# Side-chain swaps in an antibody Fv against an Hpt domain-containing protein

The target is an Hpt domain-containing protein from uncultured *Desulfovibrio* sp.

Target sequence: MGEHFLDVKEALPRVGGNETLYRKLLGTFMEDERETAVQVEGALRNDDRDTAWKLVHNLKGAAANLGAKPLASAAFELEMAIRAGADTAALLGRFSRTLTDTLVAMATYRSA

Starting Fv, numbered sequentially along each chain: VH: QVQLQQPGAELVKPGASVKLSCKASGYTITRHVMHWVKQRPGRGLEWIGRISSFDGVAAYNEKFKSKATLTVDKPSSTAYMALSSLTSADSAVYYCARLPNGGKNKMDYWGQGTTLTVSS VL: QAVVTQESALTTSPGETVTLTCRSSTGAVTTGNNANWVQEKPDHLFTGLIGGTSNRAPGVPARFSGSLIGDKAALTITGGQTEDEAIYFCALIGVSGTVFGGGTKLTVL

Predicted starting complex, target first:
Amino acid sequence: MGEHFLDVKEALPRVGGNETLYRKLLGTFMEDERETAVQVEGALRNDDRDTAWKLVHNLKGAAANLGAKPLASAAFELEMAIRAGADTAALLGRFSRTLTDTLVAMATYRSA
Amino acid sequence: QVQLQQPGAELVKPGASVKLSCKASGYTITRHVMHWVKQRPGRGLEWIGRISSFDGVAAYNEKFKSKATLTVDKPSSTAYMALSSLTSADSAVYYCARLPNGGKNKMDYWGQGTTLTVSS
Amino acid sequence: QAVVTQESALTTSPGETVTLTCRSSTGAVTTGNNANWVQEKPDHLFTGLIGGTSNRAPGVPARFSGSLIGDKAALTITGGQTEDEAIYFCALIGVSGTVFGGGTKLTVL
């Protein structure tokens, strides 16, 4: 279940197999991105597509590097809709749920 | 007050290129998407493309990919559309527009349009 | 290569309710298409009415409403007035592009 949200096997080589460093990077991501879905929603409600795009774009890159593939995919779809001026409501919902589940998987891995 | 200012008219010869301007004032251009639209008499509205002013990335209607190039100059708050290899089929009114996106500021804004005439 | 189809013309009378529709050739219109309705009056006077399927722009009379009806976007004018005589365009905004419909000429007699 957690493996669906976090592909450690793909990501760990990017830090030279250093599991202690990888766990630290997961912790930093969790602290930095905990409120990101709420911040994106607020930015979109205020017609601040620049801020919304930056938040989602940065999260997408970090998530991909850490092996959080479903989250990176949800962020990509949301980023494209923001860039297009298309509706974002359903994509934001999926992004928010995927972020929540990814953070749980990261926390589980860090505790193990 | 939000305004999109366009030149009223442009007269060009076939085969030439033209760069149409759309100066935005009264809002932060980087927070919004700018659309470009073609209107010929009796033919309705054709979407040419959009540009995301915050990252400068444009997307185009396939019909216009080899015809139009969209750019934004952030310091002057001006969007541009370059049209190349002009023919009489390019004679039209061209609008820049900021369309509503469902956010807090739900107003659309349209430029007054530039009438482009391609004639010898 | 989506095609957006609207009624070419509709006739109504003052006080009547009329509904304009907007259909996509690629499938059902959803909220993801961010349907927009724009009114054109003489001398290329464009006024945005509805964005995001149903969100009325500030200053637009309450008689204008946007919705989804079946597979289509819809603009409903409840209690139409003579000044509502105009051409109405829908636009569907998607990730791959925006498509305008051909416009509906509304006549109020």

All structures and binding effects described here come from computational prediction, not from experiment.

## The VH loops around target R49 and R83

The first candidate combines VH F54W and VH G103L. F54, in CDR-H2, lies against target R49, D50, W53 and I82, while G103, in CDR-H3, only grazes target L44, R45 and D47. Predicted affinity increases, and this candidate becomes the parent, the design on which further swaps are made. VH W54 keeps target R49, D50 and W53 and trades I82 for R83, while VH L103 rests on target L44. Nearby, VH R98 gains a salt bridge to target D47. Both larger side chains probably bury more surface, although their contributions cannot be separated.

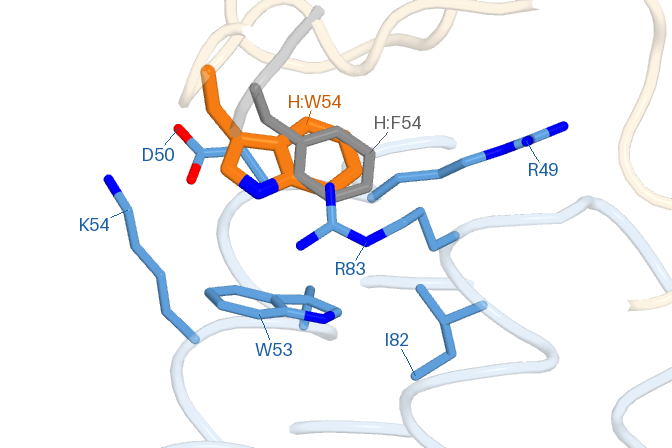
VH F54W beside target R49, D50, W53, I82 and R83, with the old side chain gray, the new one orange and target residues blue. Each close-up shows one of several predicted models, with close polar atoms joined by dashes; some don't hold up in repeat predictions, and the text doesn't count them.

VH V33A shortens a CDR-H1 side chain that lightly touches target R49 and R83. The calculation strongly disfavors the swap, and the parent is kept. No reliable bound arrangement emerges. Because this is a lone swap, the valine evidently matters more than its slight contacts suggest, perhaps by filling space beside the arginines or supporting the neighboring loops.

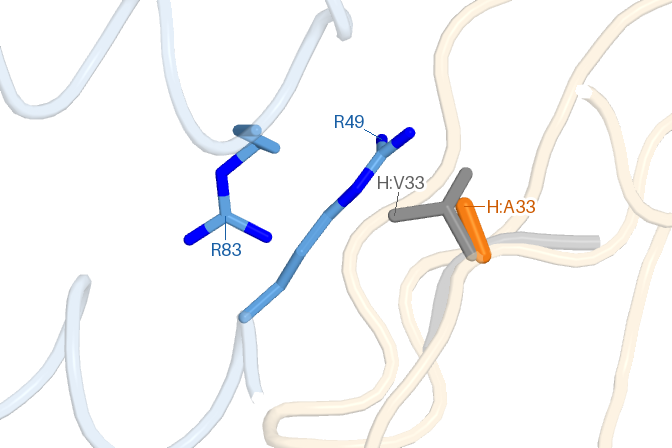
VH V33A laid onto the parent's pose, with target R49 and R83.

The next candidate pairs VH S52N with VH N101T. S52 sits against target R83 and hydrogen-bonds to it, whereas N101 skims target L44, D47, R49, G85 and A86. Predicted affinity decreases sharply, so neither swap is retained. The model cannot place this Fv with confidence. A longer polar group at VH 52 may miss the hydrogen bond, or the branched threonine may distort CDR-H3.

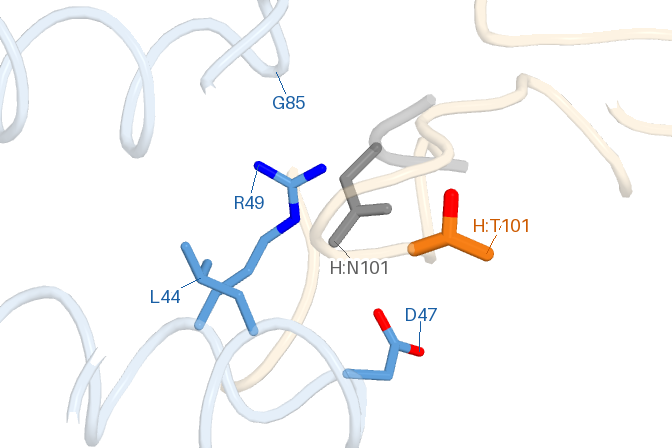
VH N101T with target L44, D47, R49 and G85.

VH S52M and VH V57L alter CDR-H2 residues that both lean on target R83, with the serine also supplying its hydrogen bond. Together they are predicted to impair binding severely, and the parent stands. The resulting pose is uncertain. Methionine lacks the hydroxyl, and the combined bulk could crowd the arginine.

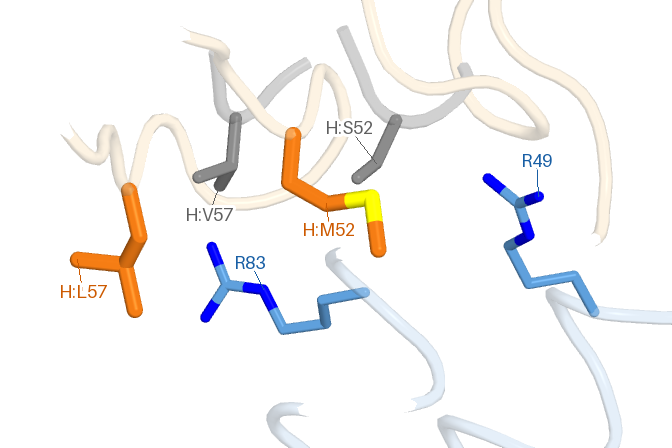
VH S52M and V57L with target R49 and R83.

## CDR-H1, CDR-H3 and the adjoining VL loops

VH L99G is tried with VL N34S. In the parent, the VH L99 backbone hydrogen-bonds to target R49, and VL N34 bonds to the backbone of target G85. The pair is heavily disfavored by the calculation and is dropped. Without a trustworthy complex, the cause is conjectural: glycine may loosen CDR-H3, and serine may be too short to reach the target loop.

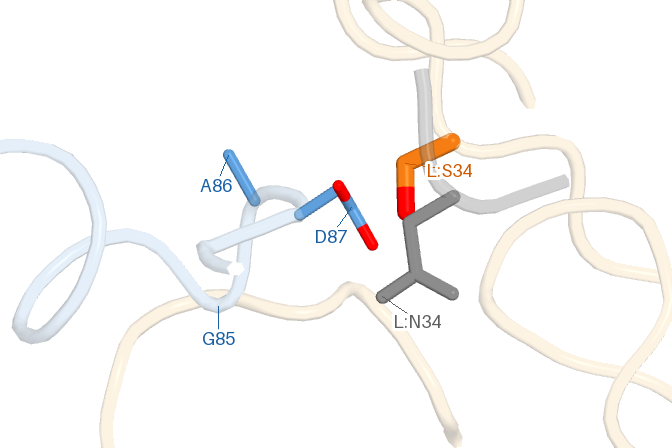
VL N34S superimposed on the parent's pose, with target G85, A86 and D87.

In CDR-H1, VH T30S and VH R31K come together. T30 is in marginal contact with target D50. R31 forms a salt bridge with target D48 and backbone-to-backbone hydrogen bonds with target R49 and D50. The candidate is predicted to improve binding, and both swaps are carried forward. VH K31 preserves those interactions and also lies against target D50, while VH S30 stays peripheral. Lysine may fit this acidic patch more easily while keeping the positive charge, though the serine could also contribute.

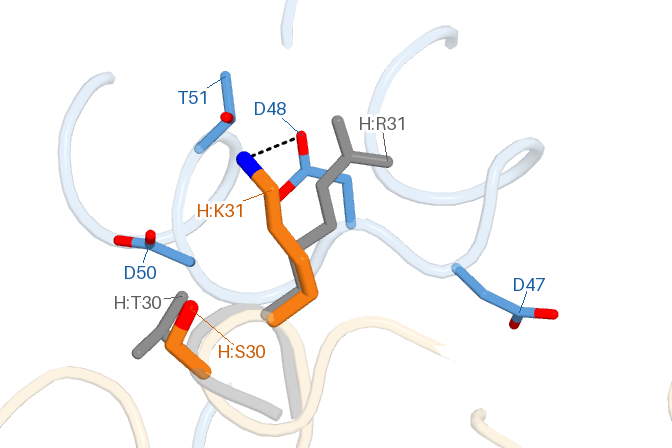
VH T30S and R31K with target D47, D48, D50 and T51.

VH H35W and VL G94M enlarge, respectively, a residue with no persistent target contact and one that just brushes target A84 and A86. A large decrease in predicted affinity follows, leaving the parent unchanged. The prediction does not settle on a binding mode. VH 35 typically faces the junction of the variable domains, where tryptophan could disturb packing, and the methionine may also lack room.

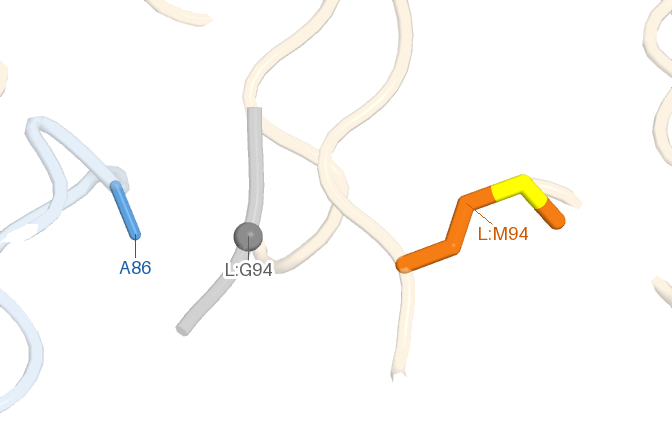
VL G94M laid onto the parent's pose, beside target A86.

VH P100A replaces a CDR-H3 proline that makes only glancing contact with target R49 and G85. The calculation favors this swap, which joins the parent. The alanine itself scarcely meets target D47 and R49, but its neighbors change. The backbones of VH N101 and G102 gain hydrogen bonds to target D47 and T88, respectively, and VH L99 exchanges its backbone bond to target R49 for packing. Some packing by VH S52 and VL N34 is lost. Removing the proline ring probably lets the loop present its backbone more effectively to the target.

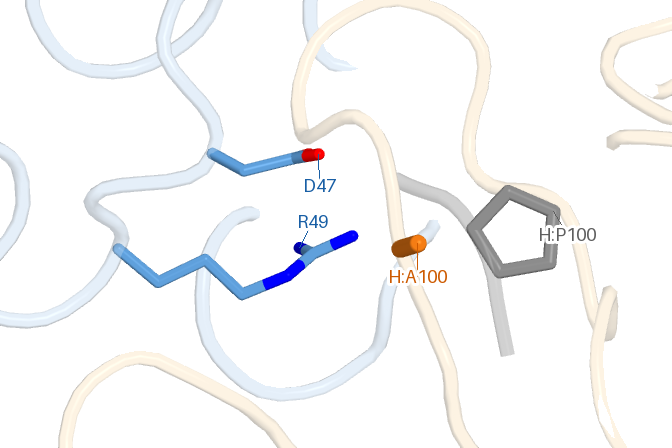
VH P100A with target D47 and R49.

## Target L44 and the surface around the G85–D87 loop

VH L103Y accompanies VL V95A. The leucine rests on target L44 and R45, and the valine on target M80 and A84. Predicted affinity decreases greatly, and both swaps are discarded. VH Y103 moves to target A89 and L92, with a backbone hydrogen bond to T88, while VL A95 only grazes target A84 and A86. Losing the original nonpolar contacts at either site may outweigh the gains, which include a salt bridge from VH K31 to target D50.

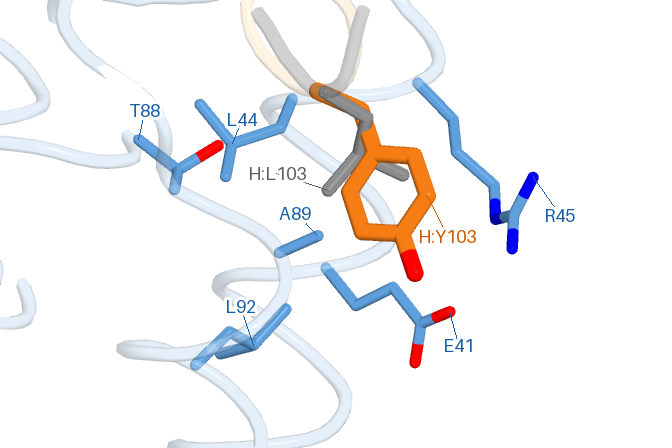
VH L103Y with target L44, R45, T88, A89 and L92.

Another candidate carries VH S52A, VL T31W and VL N34F. The serine hydrogen-bonds to target R83, the threonine skims target D87, and the asparagine bonds to the target G85 backbone. This set is predicted to impair binding greatly and is not adopted. No dependable pose is obtained. Neither alanine nor phenylalanine can make the side-chain hydrogen bond it replaces, which is a plausible cause, although the bulky tryptophan may add to the loss.

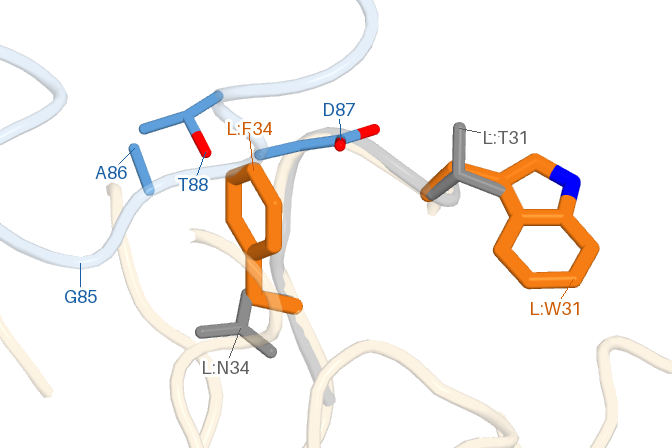
VL N34F and T31W superimposed on the parent's pose, with target G85, A86, D87 and T88.

Within CDR-H3, VH L99Y is combined with VH G102L. L99 lies against target R49, and the G102 backbone hydrogen-bonds to target L44 and T88. The calculation strongly disfavors the candidate, so the parent remains. VH Y99 contacts target R49 and G85, while VH N105 loses its contact with that glycine. VH L102 touches target L44 but no longer makes the backbone bonds. The added bulk appears to be a poor substitute for a close approach of the loop backbone.

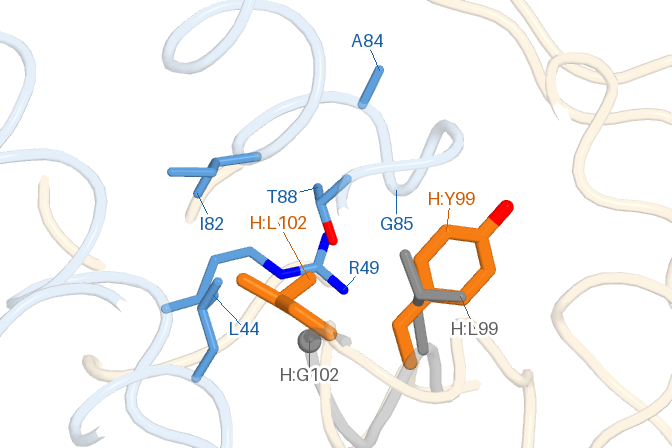
VH G102L and L99Y with target L44, R49, G85 and T88.

VH M107I, VL G32R and VL G94S change positions at the margin of the interface. VH M107 has no stable target contact, VL G32 brushes target D87, and VL G94 brushes target A84 and A86. Predicted affinity increases, and all three swaps pass into the parent. VL R32 now lies against target D87, while the other two positions gain no contacts. A positive charge near the aspartate is a reasonable explanation, but no salt bridge is modelled, and the other swaps could act through internal packing.

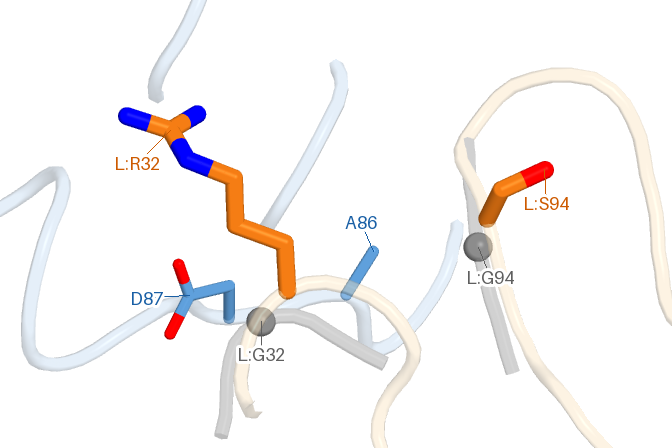
VL G32R and G94S with target A86 and D87.

## CDR-H2, CDR-H3 and VL along target R83–D87

VH R50D, L99M and L103F are introduced together. R50 hydrogen-bonds to the backbone of target R83 and lies across R83 and A84. L99 contacts target R49, and L103 covers target L44, R45 and A89. The combination is predicted to impair binding severely and is set aside. Its placement on the target is unresolved. Aspartate reverses the charge at VH 50 and cannot donate the arginine's hydrogen bond, a likely cost, but either CDR-H3 swap may share responsibility.

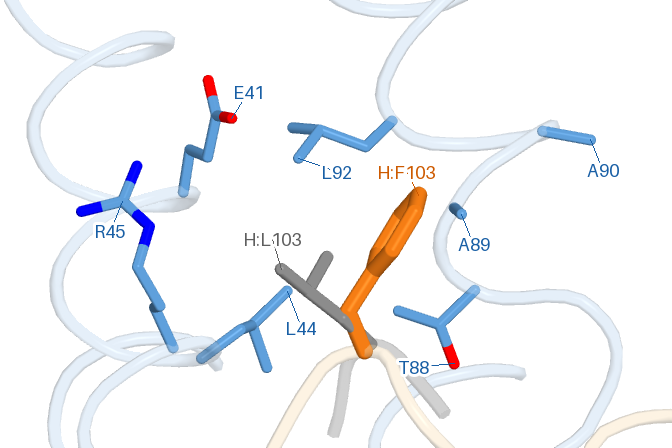
VH L103F laid onto the parent's pose, with target L44, R45, T88, A89 and L92.

VH S52R and VH D55E are joined by VL I93F. Target R83 is hydrogen-bonded to the serine and salt-bridged to the aspartate, while the isoleucine lightly touches target A84, G85 and A86. Predicted affinity decreases steeply, and the parent is retained. The model offers no convincing complex. An arginine at VH 52 could crowd and repel target R83, although the effects of the other two swaps are not isolated.

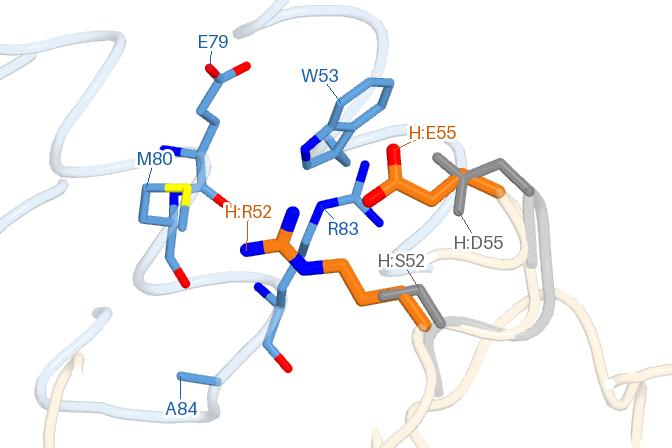
VH S52R and D55E superimposed on the parent's pose, with target W53, E79, M80 and R83.

VL R32K exchanges the basic residue lying against target D87 for another. Predicted affinity is essentially unchanged, and the parent keeps its arginine. The lysine maintains the contact, and VH N105 gains a hydrogen bond to the target G85 backbone. This position seems to accept either long, positively charged side chain.

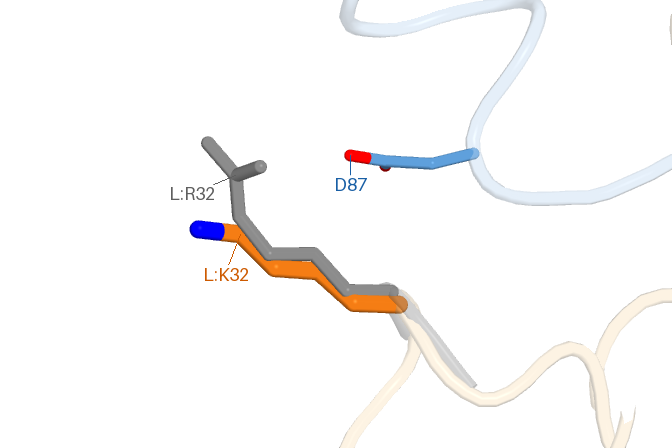
VL R32K beside target D87.

VH R50Y and VH L99Y replace, respectively, the arginine that covers target R83 and A84 and bonds to the R83 backbone, and the leucine resting on target R49. The pair is strongly disfavored by the calculation and is not kept. VH Y50 preserves the packing but loses the hydrogen bond, and VH Y99 bonds to target R49 through its backbone. Despite new hydrogen bonds from CDR-H1, VH L103 loses target A89 and VL V95 loses target A84. The missing arginine bond, or a shift caused by the rings, may explain the result.

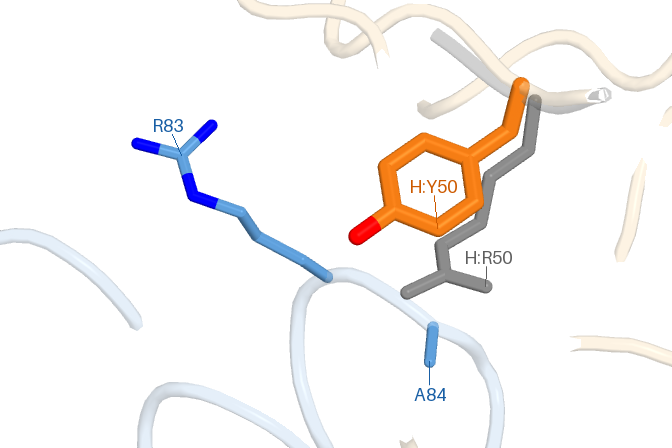
VH R50Y with target R83 and A84.

## The whole interface

The best design is the parent carrying VH T30S, R31K, F54W, P100A, G103L and M107I, with VL G32R and G94S. Its predicted binding is far better than that of the starting Fv, and its interface is modelled with confidence.

Final Fv: VH: QVQLQQPGAELVKPGASVKLSCKASGYTISKHVMHWVKQRPGRGLEWIGRISSWDGVAAYNEKFKSKATLTVDKPSSTAYMALSSLTSADSAVYYCARLANGLKNKIDYWGQGTTLTVSS VL: QAVVTQESALTTSPGETVTLTCRSSTGAVTTRNNANWVQEKPDHLFTGLIGGTSNRAPGVPARFSGSLIGDKAALTITGGQTEDEAIYFCALISVSGTVFGGGTKLTVL

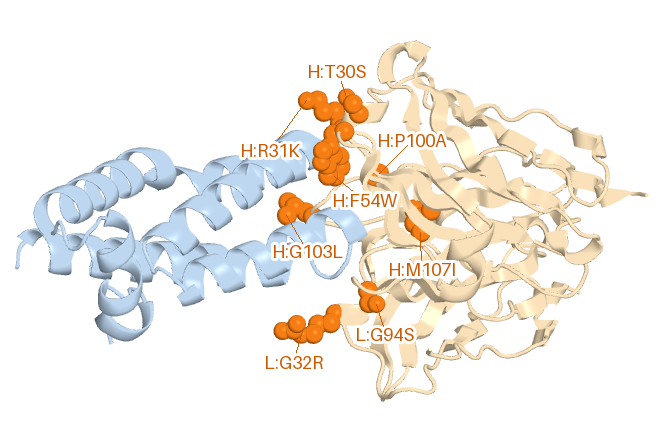
The final complex, with the target pale blue, the Fv pale orange and side chains that differ from the start as orange spheres.

The predictions favor a binder that surrounds target R83 with complementary groups: a small hydroxyl at VH 52, an acid at VH 55, an arginine at VH 50 to reach its backbone, and valines at VH 33 and 57. A large aromatic residue at VH 54 extends this patch over target R49, D50 and W53. Basic side chains suit the acidic sites, with lysine at VH 31 pairing with target D48 and D50, and arginine or lysine at VL 32 beside target D87.

In CDR-H3, the calculation prefers alanine to proline at VH 100, and the favored loop keeps glycine at VH 102, bonding through its backbone to target D47, R49 and T88. Asparagines supply further hydrogen bonds, from VH 105 to target R49 and T88 and from VL 34 to the target G85 backbone. Medium-sized aliphatic residues complete the fit: VH L99 on target R49, VH L103 on target L44, R45 and A89, and VL V95 on target M80 and A84.

The clearest change to avoid is trimming VH V33 to alanine. The predictions also disfavor candidates that replace VH R50, VH S52 or VL N34, put aromatic rings at VH 99 or 103, or add bulk at VH 35 or 102, although each of these warnings rests on combined swaps.